# Side-chain replacements in a minibinder against a tetratricopeptide repeat domain

The target was a tetratricopeptide repeat-containing domain from Mesangiospermae.

Target sequence: MSEPEFSVKRTQHLGSLFFSGLLNEAKGLHKEALRAFRRAYGVEPTYVPSLVSIANVLRQQGMNNLSMPVVESYLTEALRLDGRNHSTWYNIGLLYKEKAKGGEASASIEAVECFEAATVLKESAPVEPFR

Starting minibinder: MKLSSGSDSPYARRLRRLLRREFRILARGPHPDDAAVIVVRRFLNGEDVSEAELESAFVRLVPGYVRRPRRLAQ

Folding the sequences together gives this model.
Amino acid sequence: MSEPEFSVKRTQHLGSLFFSGLLNEAKGLHKEALRAFRRAYGVEPTYVPSLVSIANVLRQQGMNNLSMPVVESYLTEALRLDGRNHSTWYNIGLLYKEKAKGGEASASIEAVECFEAATVLKESAPVEPFR
Amino acid sequence: MKLSSGSDSPYARRLRRLLRREFRILARGPHPDDAAVIVVRRFLNGEDVSEAELESAFVRLVPGYVRRPRRLAQ
């Protein structure tokens, strides 16, 4: 009884934090979105959407030699936690695309492979399509 | 803040895009007839759903997802 109540409070807090991140991201408030997603990650480190969202917001703010390893780290952990999450693979593809722009020409091949993996996983997902 | 059906609001469009991505993951656990799933689907289909109602539905879906994945590493 008490264990389910404690678990529900924690996951409700996670949900509120993550939703706040989505709202701020939709408003274009990247710093606020990132803060909320990082707090959600702190509450539940295995909640893959937090990791992917942190990586995505950091990428949108502009990647450089300092931030690129951080983005890669979040996506690598997300992949370790859930290797079949199409969103993780899509964001890894975006990371490789940025590397290719920075002069790593071979990264273009990795980007395509990641995008193809994301497409396959998305198409095989047992989620009812929206109209 | 109210999120209206048929709105071309850039905010509502961006939120719908972001939420559509997350909903695929969240809906993998709950029944299709779950009230929270229905609320999110209504919003994604352009129906009127308040921000508070949407938040409540989203928060209810998170426990199902968190309980499901332990560690998928091999």

All structures and outcomes here were computed, not measured, and changes in binding reflect how a predictive model scored each variant's interface.

## Trial 1: L19I and L72K

With L19I and L72K, the design came out ahead in the prediction and became the current lead. Binder Ile19, in helix 1, only grazed target Leu22, as leucine had, while Lys72 in the tail gave up a faint contact with target Arg80. The pose shifted, bringing binder Tyr11 against target Leu23 and binder Val62 against target Tyr47, and drawing binder Pro63 away from target Thr11. The replaced residues' own contacts did not explain the gain.

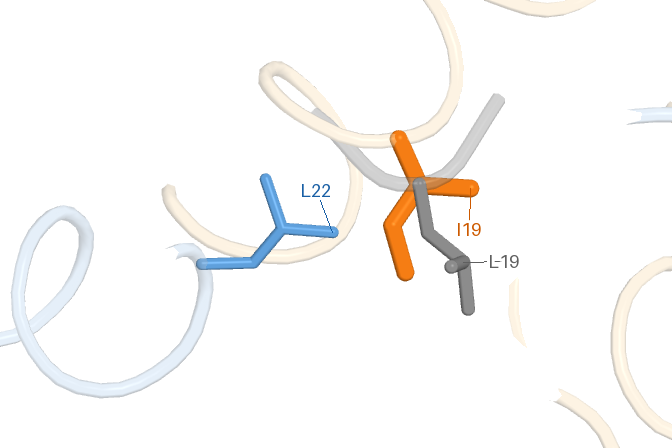
L19I beside target Leu22, with the old side chain gray, the new one orange and target residues blue. Only one of the repeated predictions is pictured each time, with dashes for its possible hydrogen bonds; the text goes by what most predictions agree on, which may be fewer bonds.

## Trial 2: R14K, L18K, L26I and R67F

The combination of R14K, L18K, L26I and R67F fell far behind the current lead, and no reliable pose was predicted. Binder Arg14 had hydrogen-bonded to the backbone of target Glu25, and binder Leu18 had rested on target Glu25 and Ala26. Positions 26 and 67 had been marginal. Losing arginine's hydrogen-bonding group or putting a charge into leucine's packing site may have hurt, but neither was tested alone.

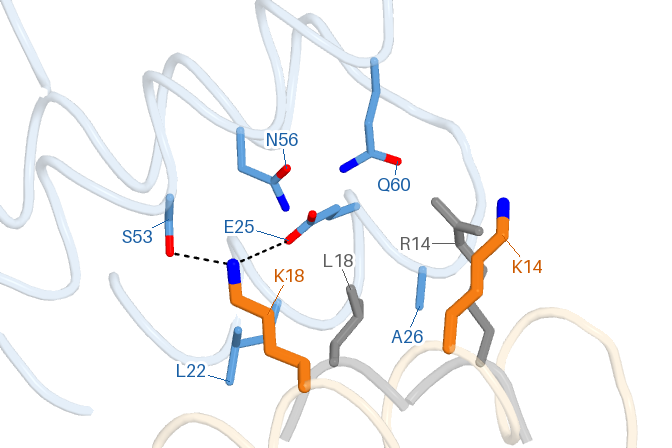
L18K and R14K near target Leu22, Glu25 and Ala26.

## Trial 3: L61F and G64Q

L61F and G64Q, both in helix 3, left the design about level with the current lead. Binder Leu61 had brushed target Arg131, whereas Phe61 lay against target Phe130, as did binder Tyr65 in the shifted pose. Position 64 made no lasting contact before or after. The added aromatic packing brought no net predicted benefit, and the pair was dropped.

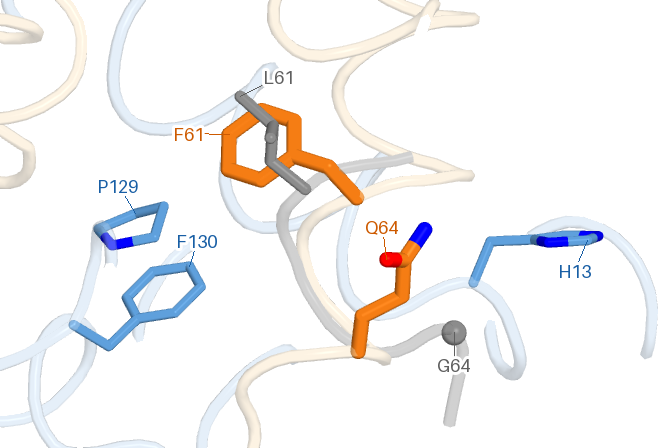
L61F and G64Q with target His13, Pro129 and Phe130.

## Trial 4: L15M and R24S

A variant carrying L15M and R24S was far inferior by the score and could not be placed with confidence. Binder Leu15 had sat on target Leu22, Leu23 and Ala26, and binder Arg24 had hydrogen-bonded to the backbone of target Lys122 and Ala125. Serine was probably too short to make those bonds, although the more flexible methionine may also have contributed.

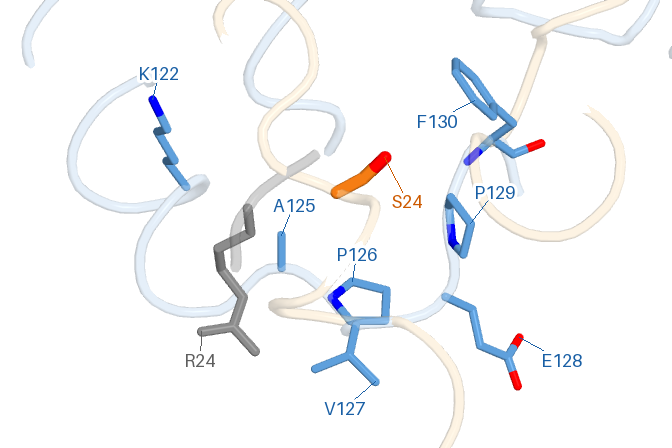
R24S overlaid on the earlier pose, near target Lys122 and Ala125.

## Trial 5: Y11E, L15F, R21E and K72L

Together, Y11E, L15F, R21E and K72L proved superior by the score, and all were carried forward in the current lead. Binder Phe15 kept leucine's contacts with target Leu22, Leu23 and Ala26 and also reached target Phe19. Binder Arg21 had only skimmed the surface, but Glu21 formed a hydrogen bond to target His86 and a salt bridge with target Lys122.

Binder Glu11 retained target Ala26 while giving up tyrosine's contacts with Leu23 and Lys27, and the restored binder Leu72 made no stable contact. As the pose shifted, binder Leu3, Leu18 and Ile19 settled onto target Leu23, Leu22 and Phe19, respectively. Fuller hydrophobic coverage and complementary charge were plausible causes, though the credit could not be divided.

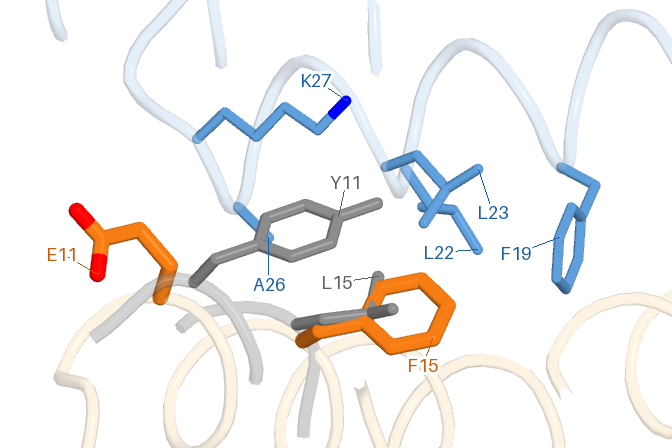
L15F and Y11E with target Phe19, Leu22, Leu23, Ala26 and Lys27.

## Trial 6: E21D

E21D alone came out far behind in the prediction, leaving no dependable pose. Aspartate kept the charge of binder Glu21 but was one methylene shorter, so it may have been unable to reach target His86 and Lys122 properly. Since earlier designs had docked with arginine here, losing those bonds was probably not the whole explanation.

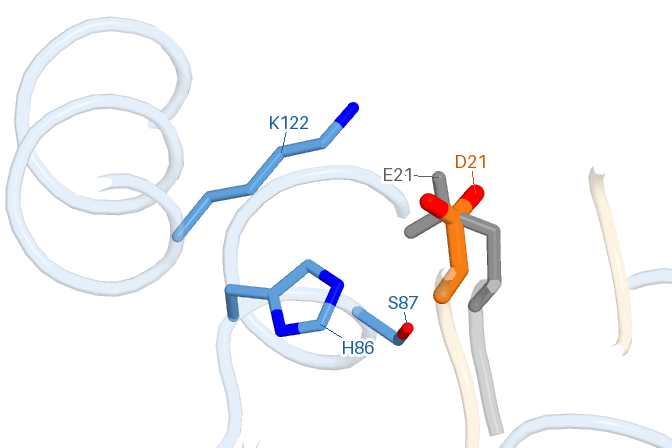
E21D overlaid on the earlier pose, with target His86, Ser87 and Lys122.

## Trial 7: I25H and V59T

After I25H and V59T, the design was far inferior by the score, and its placement was uncertain. Binder Ile25 had leaned on target His86, and binder Val59 on target Gln12 and Gly15. Both replacements brought polar atoms into hydrophobic side-chain positions, which may have imposed a cost for shedding water without a compensating hydrogen bond.

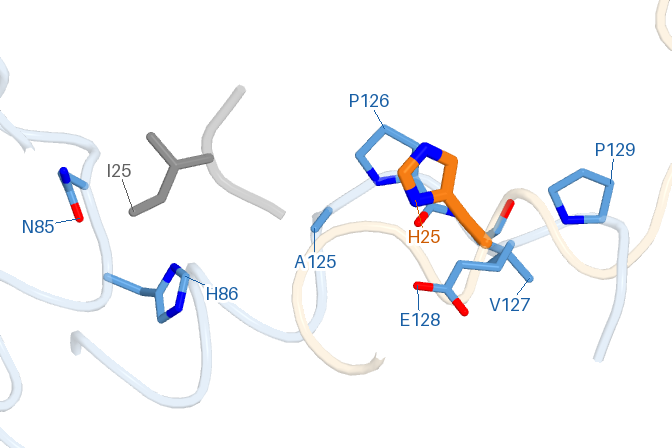
I25H overlaid on the earlier pose, near target Asn85, His86 and Val127.

## Trial 8: F23Y and E51D

Pairing F23Y with E51D put the design far behind the current lead, without a trustworthy pose. Binder Phe23 had held no consistent target contact, whereas binder Glu51, in helix 3, had lain against target Phe19 and Leu23. Shortening the glutamate was the more direct disturbance of the interface, but this trial could not separate it from tyrosine's added hydroxyl.

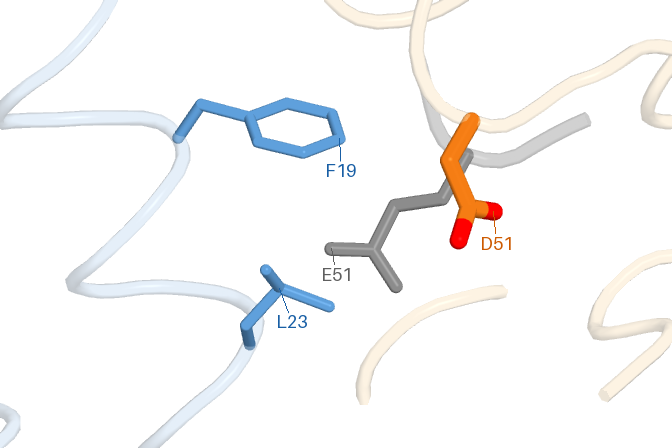
E51D overlaid on the earlier pose, beside target Phe19 and Leu23.

## Trial 9: E22D, F23Y, R41E and R42L

The set E22D, F23Y, R41E and R42L was far inferior by the score and yielded no reliable placement. Binder Glu22 had packed against target Phe18 and Leu22, and binder Arg41, in helix 2, against target Phe130. Positions 23 and 42 had lacked steady partners. Aspartate offered less aliphatic surface, and glutamate could not mimic arginine's affinity for aromatic rings, but either explanation remained tentative.

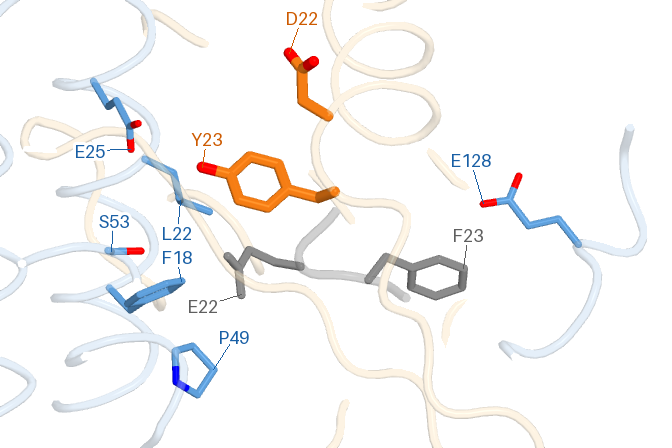
E22D and F23Y overlaid on the earlier pose, near target Phe18, Leu22 and Glu25.

## Trial 10: E11F

On its own, E11F came out behind in the prediction. Binder Phe11 touched target Leu23 and Lys27 as well as Ala26, much as the original tyrosine had, but binder Leu3 lost its contact with Leu23. The ring may have displaced a useful neighbor, and fresh contacts from binder Phe23 and Leu44 to target Phe130 did not compensate.

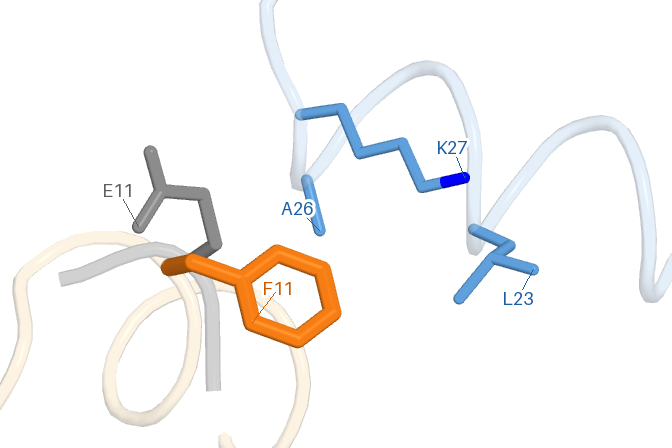
E11F with target Leu23, Ala26 and Lys27.

## Trial 11: E51D

By itself, E51D was far inferior by the score, with no convincing pose. It was therefore sufficient to produce a loss like that in trial 8. Binder Glu51 had presumably laid its methylene groups against target Phe19 and Leu23, whereas aspartate would have offered less nonpolar surface and held its charge closer to that patch.

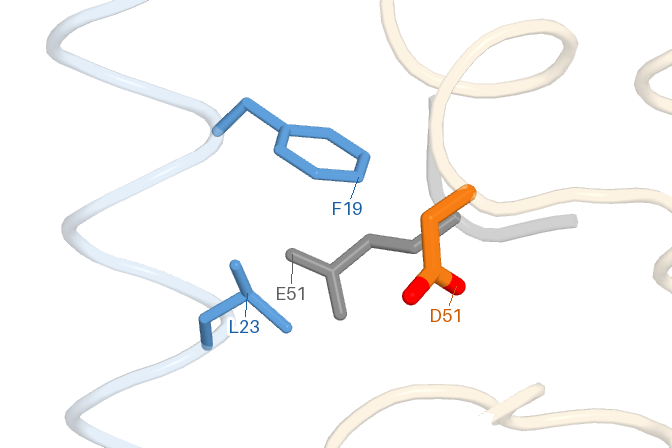
E51D overlaid on the earlier pose, with target Phe19 and Leu23.

## Trial 12: F15E, R20N, F23H and E55S

With F15E, R20N, F23H and E55S, the design came out far behind in the prediction. It adopted a different pose, in which none of the new residues held the target steadily. Binder Phe15 had covered the patch around target Phe19 and Leu22, while binder Glu55 had touched Phe19 and hydrogen-bonded to target Ser16. Positions 20 and 23 had lacked stable contacts already. A charge at position 15 and a short serine at 55 probably suited this hydrophobic surface poorly.

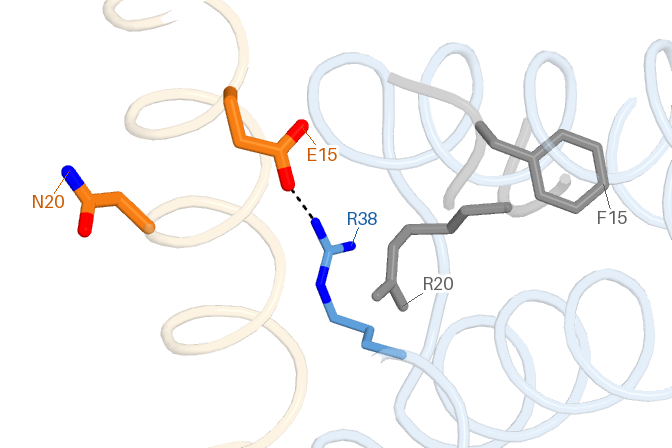
F15E and R20N near target Arg38, with the old binder overlaid on the new pose.

## Trial 13: R24E, E55W, V59H and V66L

R24E, E55W, V59H and V66L together were far inferior by the score, and the pose became unreliable. Binder Arg24 had lain against target His86 and Lys122, close to the lysine's like charge, so a reversal might have relieved repulsion. However, helix 3 also gained bulk where binder Glu55 had met target Ser16 and Phe19, Val59 had met Gln12 and Gly15, and Val66 had met Tyr47. Crowding could have masked any benefit.

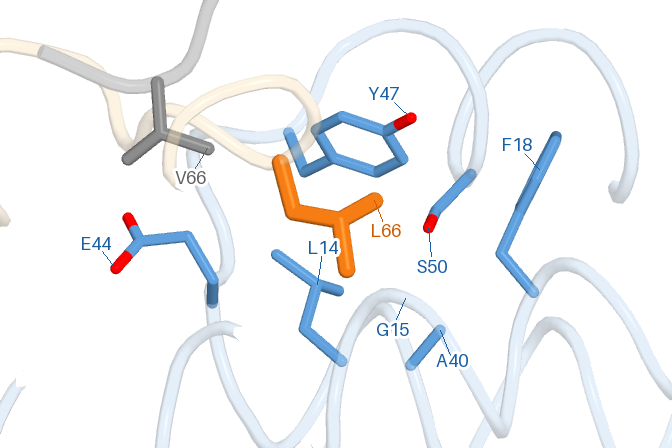
V66L overlaid on the earlier pose, near target Leu14, Glu44 and Tyr47.

## Trial 14: M1E, F15L, I38A and R41E

The variant with M1E, F15L, I38A and R41E fell far behind in the prediction. Binder Leu15 kept target Leu22, Leu23 and Ala26 but lost Phe19, from which binder Ile19 also withdrew. Binder Glu41 lost arginine's contact with target Phe130. Position 1 still only grazed target Lys27, and position 38 remained without a steady partner. The result fitted a need to cover target Phe19, without isolating it.

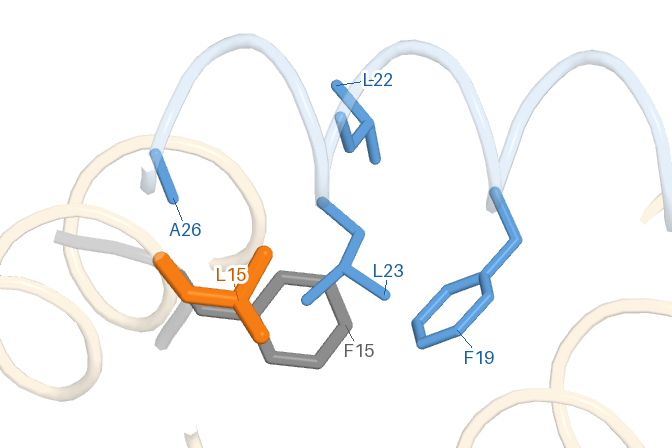
F15L with target Phe19, Leu22, Leu23 and Ala26.

## Trial 15: P63V

P63V came out ahead in the prediction and was kept in the current lead. Binder Pro63 had touched target Thr11, and Val63 extended that contact to Gln12. Binder Val62 regained target Gly15, while binder Tyr65 left target Pro49. Valine supplied a branched nonpolar side chain and the backbone NH that proline lacks, so better packing or a more regular helix 3 could have explained the gain.

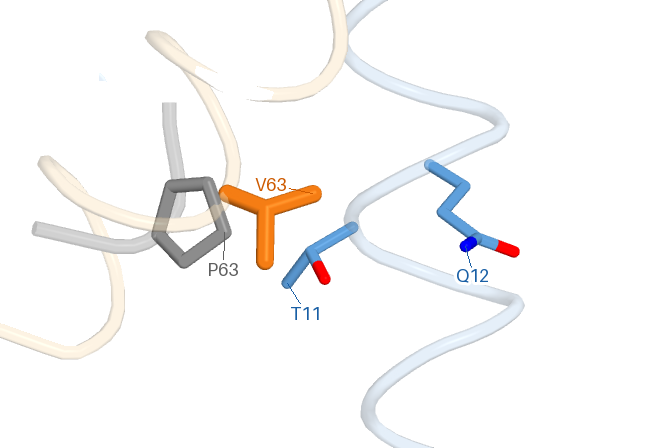
P63V beside target Thr11 and Gln12.

## Trial 16: L3Y and L54W

Introducing L3Y and L54W made the design far inferior by the score. Binder Tyr3 kept target Leu23 but lost leucine's contact with Lys27. Binder Trp54 still met target Phe19, but binder Ile19 and Glu51 no longer did. The large indole may have crowded out these neighbors, although its effect was not separated from the tyrosine's.

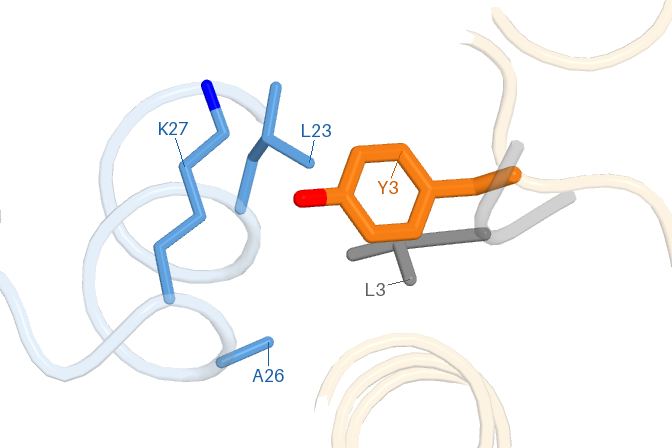
L3Y with target Leu23, Ala26 and Lys27.

## Trial 17: R68Y

R68Y was roughly even with the current lead by the score and was not retained. Neither arginine nor tyrosine at this binder loop position engaged the target consistently, which probably explained the indifference.

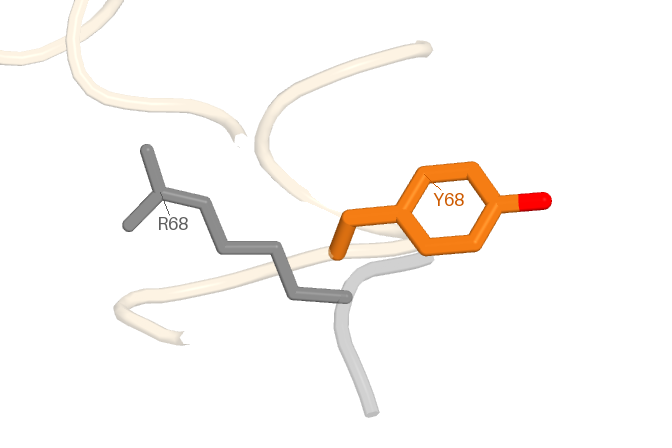
R68Y, with no target residue close enough to be drawn.

## Trial 18: N45R and R67A

N45R and R67A left the prediction essentially unchanged and were not carried forward. Binder Arg45, in helix 2, packed against target Phe130, which asparagine had only brushed. Binder Ala67 gave up arginine's slight contacts with target Ser7 and Val8. These peripheral changes either mattered little or cancelled.

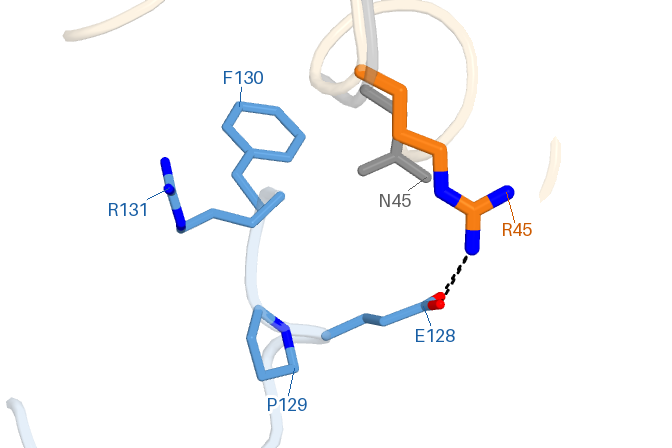
N45R near target Glu128, Phe130 and Arg131.

## The final design and the target's preferences

The best design, from trial 15, differed from the start by Y11E, L15F, L19I, R21E and P63V. It came out far ahead of the start in the prediction, with a confidently modelled interface.

Final sequence: MKLSSGSDSPEARRFRRLIREEFRILARGPHPDDAAVIVVRRFLNGEDVSEAELESAFVRLVVGYVRRPRRLAQ

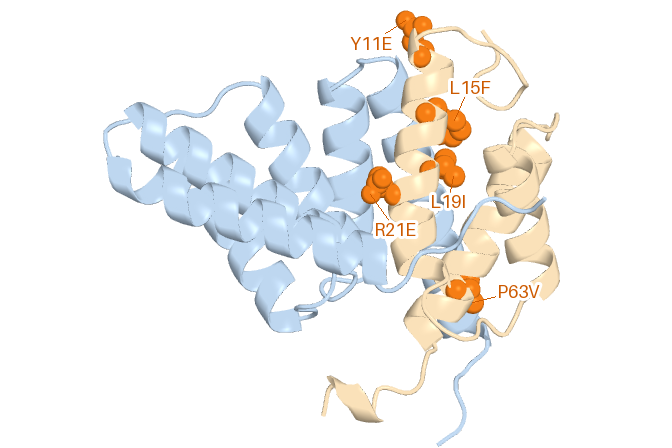
The whole final complex, with the target pale blue, the binder pale orange and side chains that differ from the start as orange spheres.

The predictions favored close coverage of target Phe18, Phe19, Leu22, Leu23 and Ala26. Binder Phe15 and Phe58 supplied aromatic rings, Leu3, Leu18, Ile19 and Leu54 supplied aliphatic surface, and glutamates at 22, 51 and 55 also packed there. Binder valines at 59, 62, 63 and 66 suited the adjoining surface around target Thr11, Gly15 and Tyr47.

Among polar contacts, the favored design paired binder Glu21 with target His86 and Lys122, flanked by binder Arg24 and Ile25. Binder Arg14 and Arg28 bonded to the backbone of target Ala26 and Arg84, respectively.

Single replacements argued against aspartate at binder positions 21 and 51 and phenylalanine at 11, and for valine over proline at 63. Grouped replacements suggested, less firmly, avoiding charge at 15, polarity at 25 and 59, and extra bulk near target Phe19. Added packing on target Phe130 brought no net predicted gain.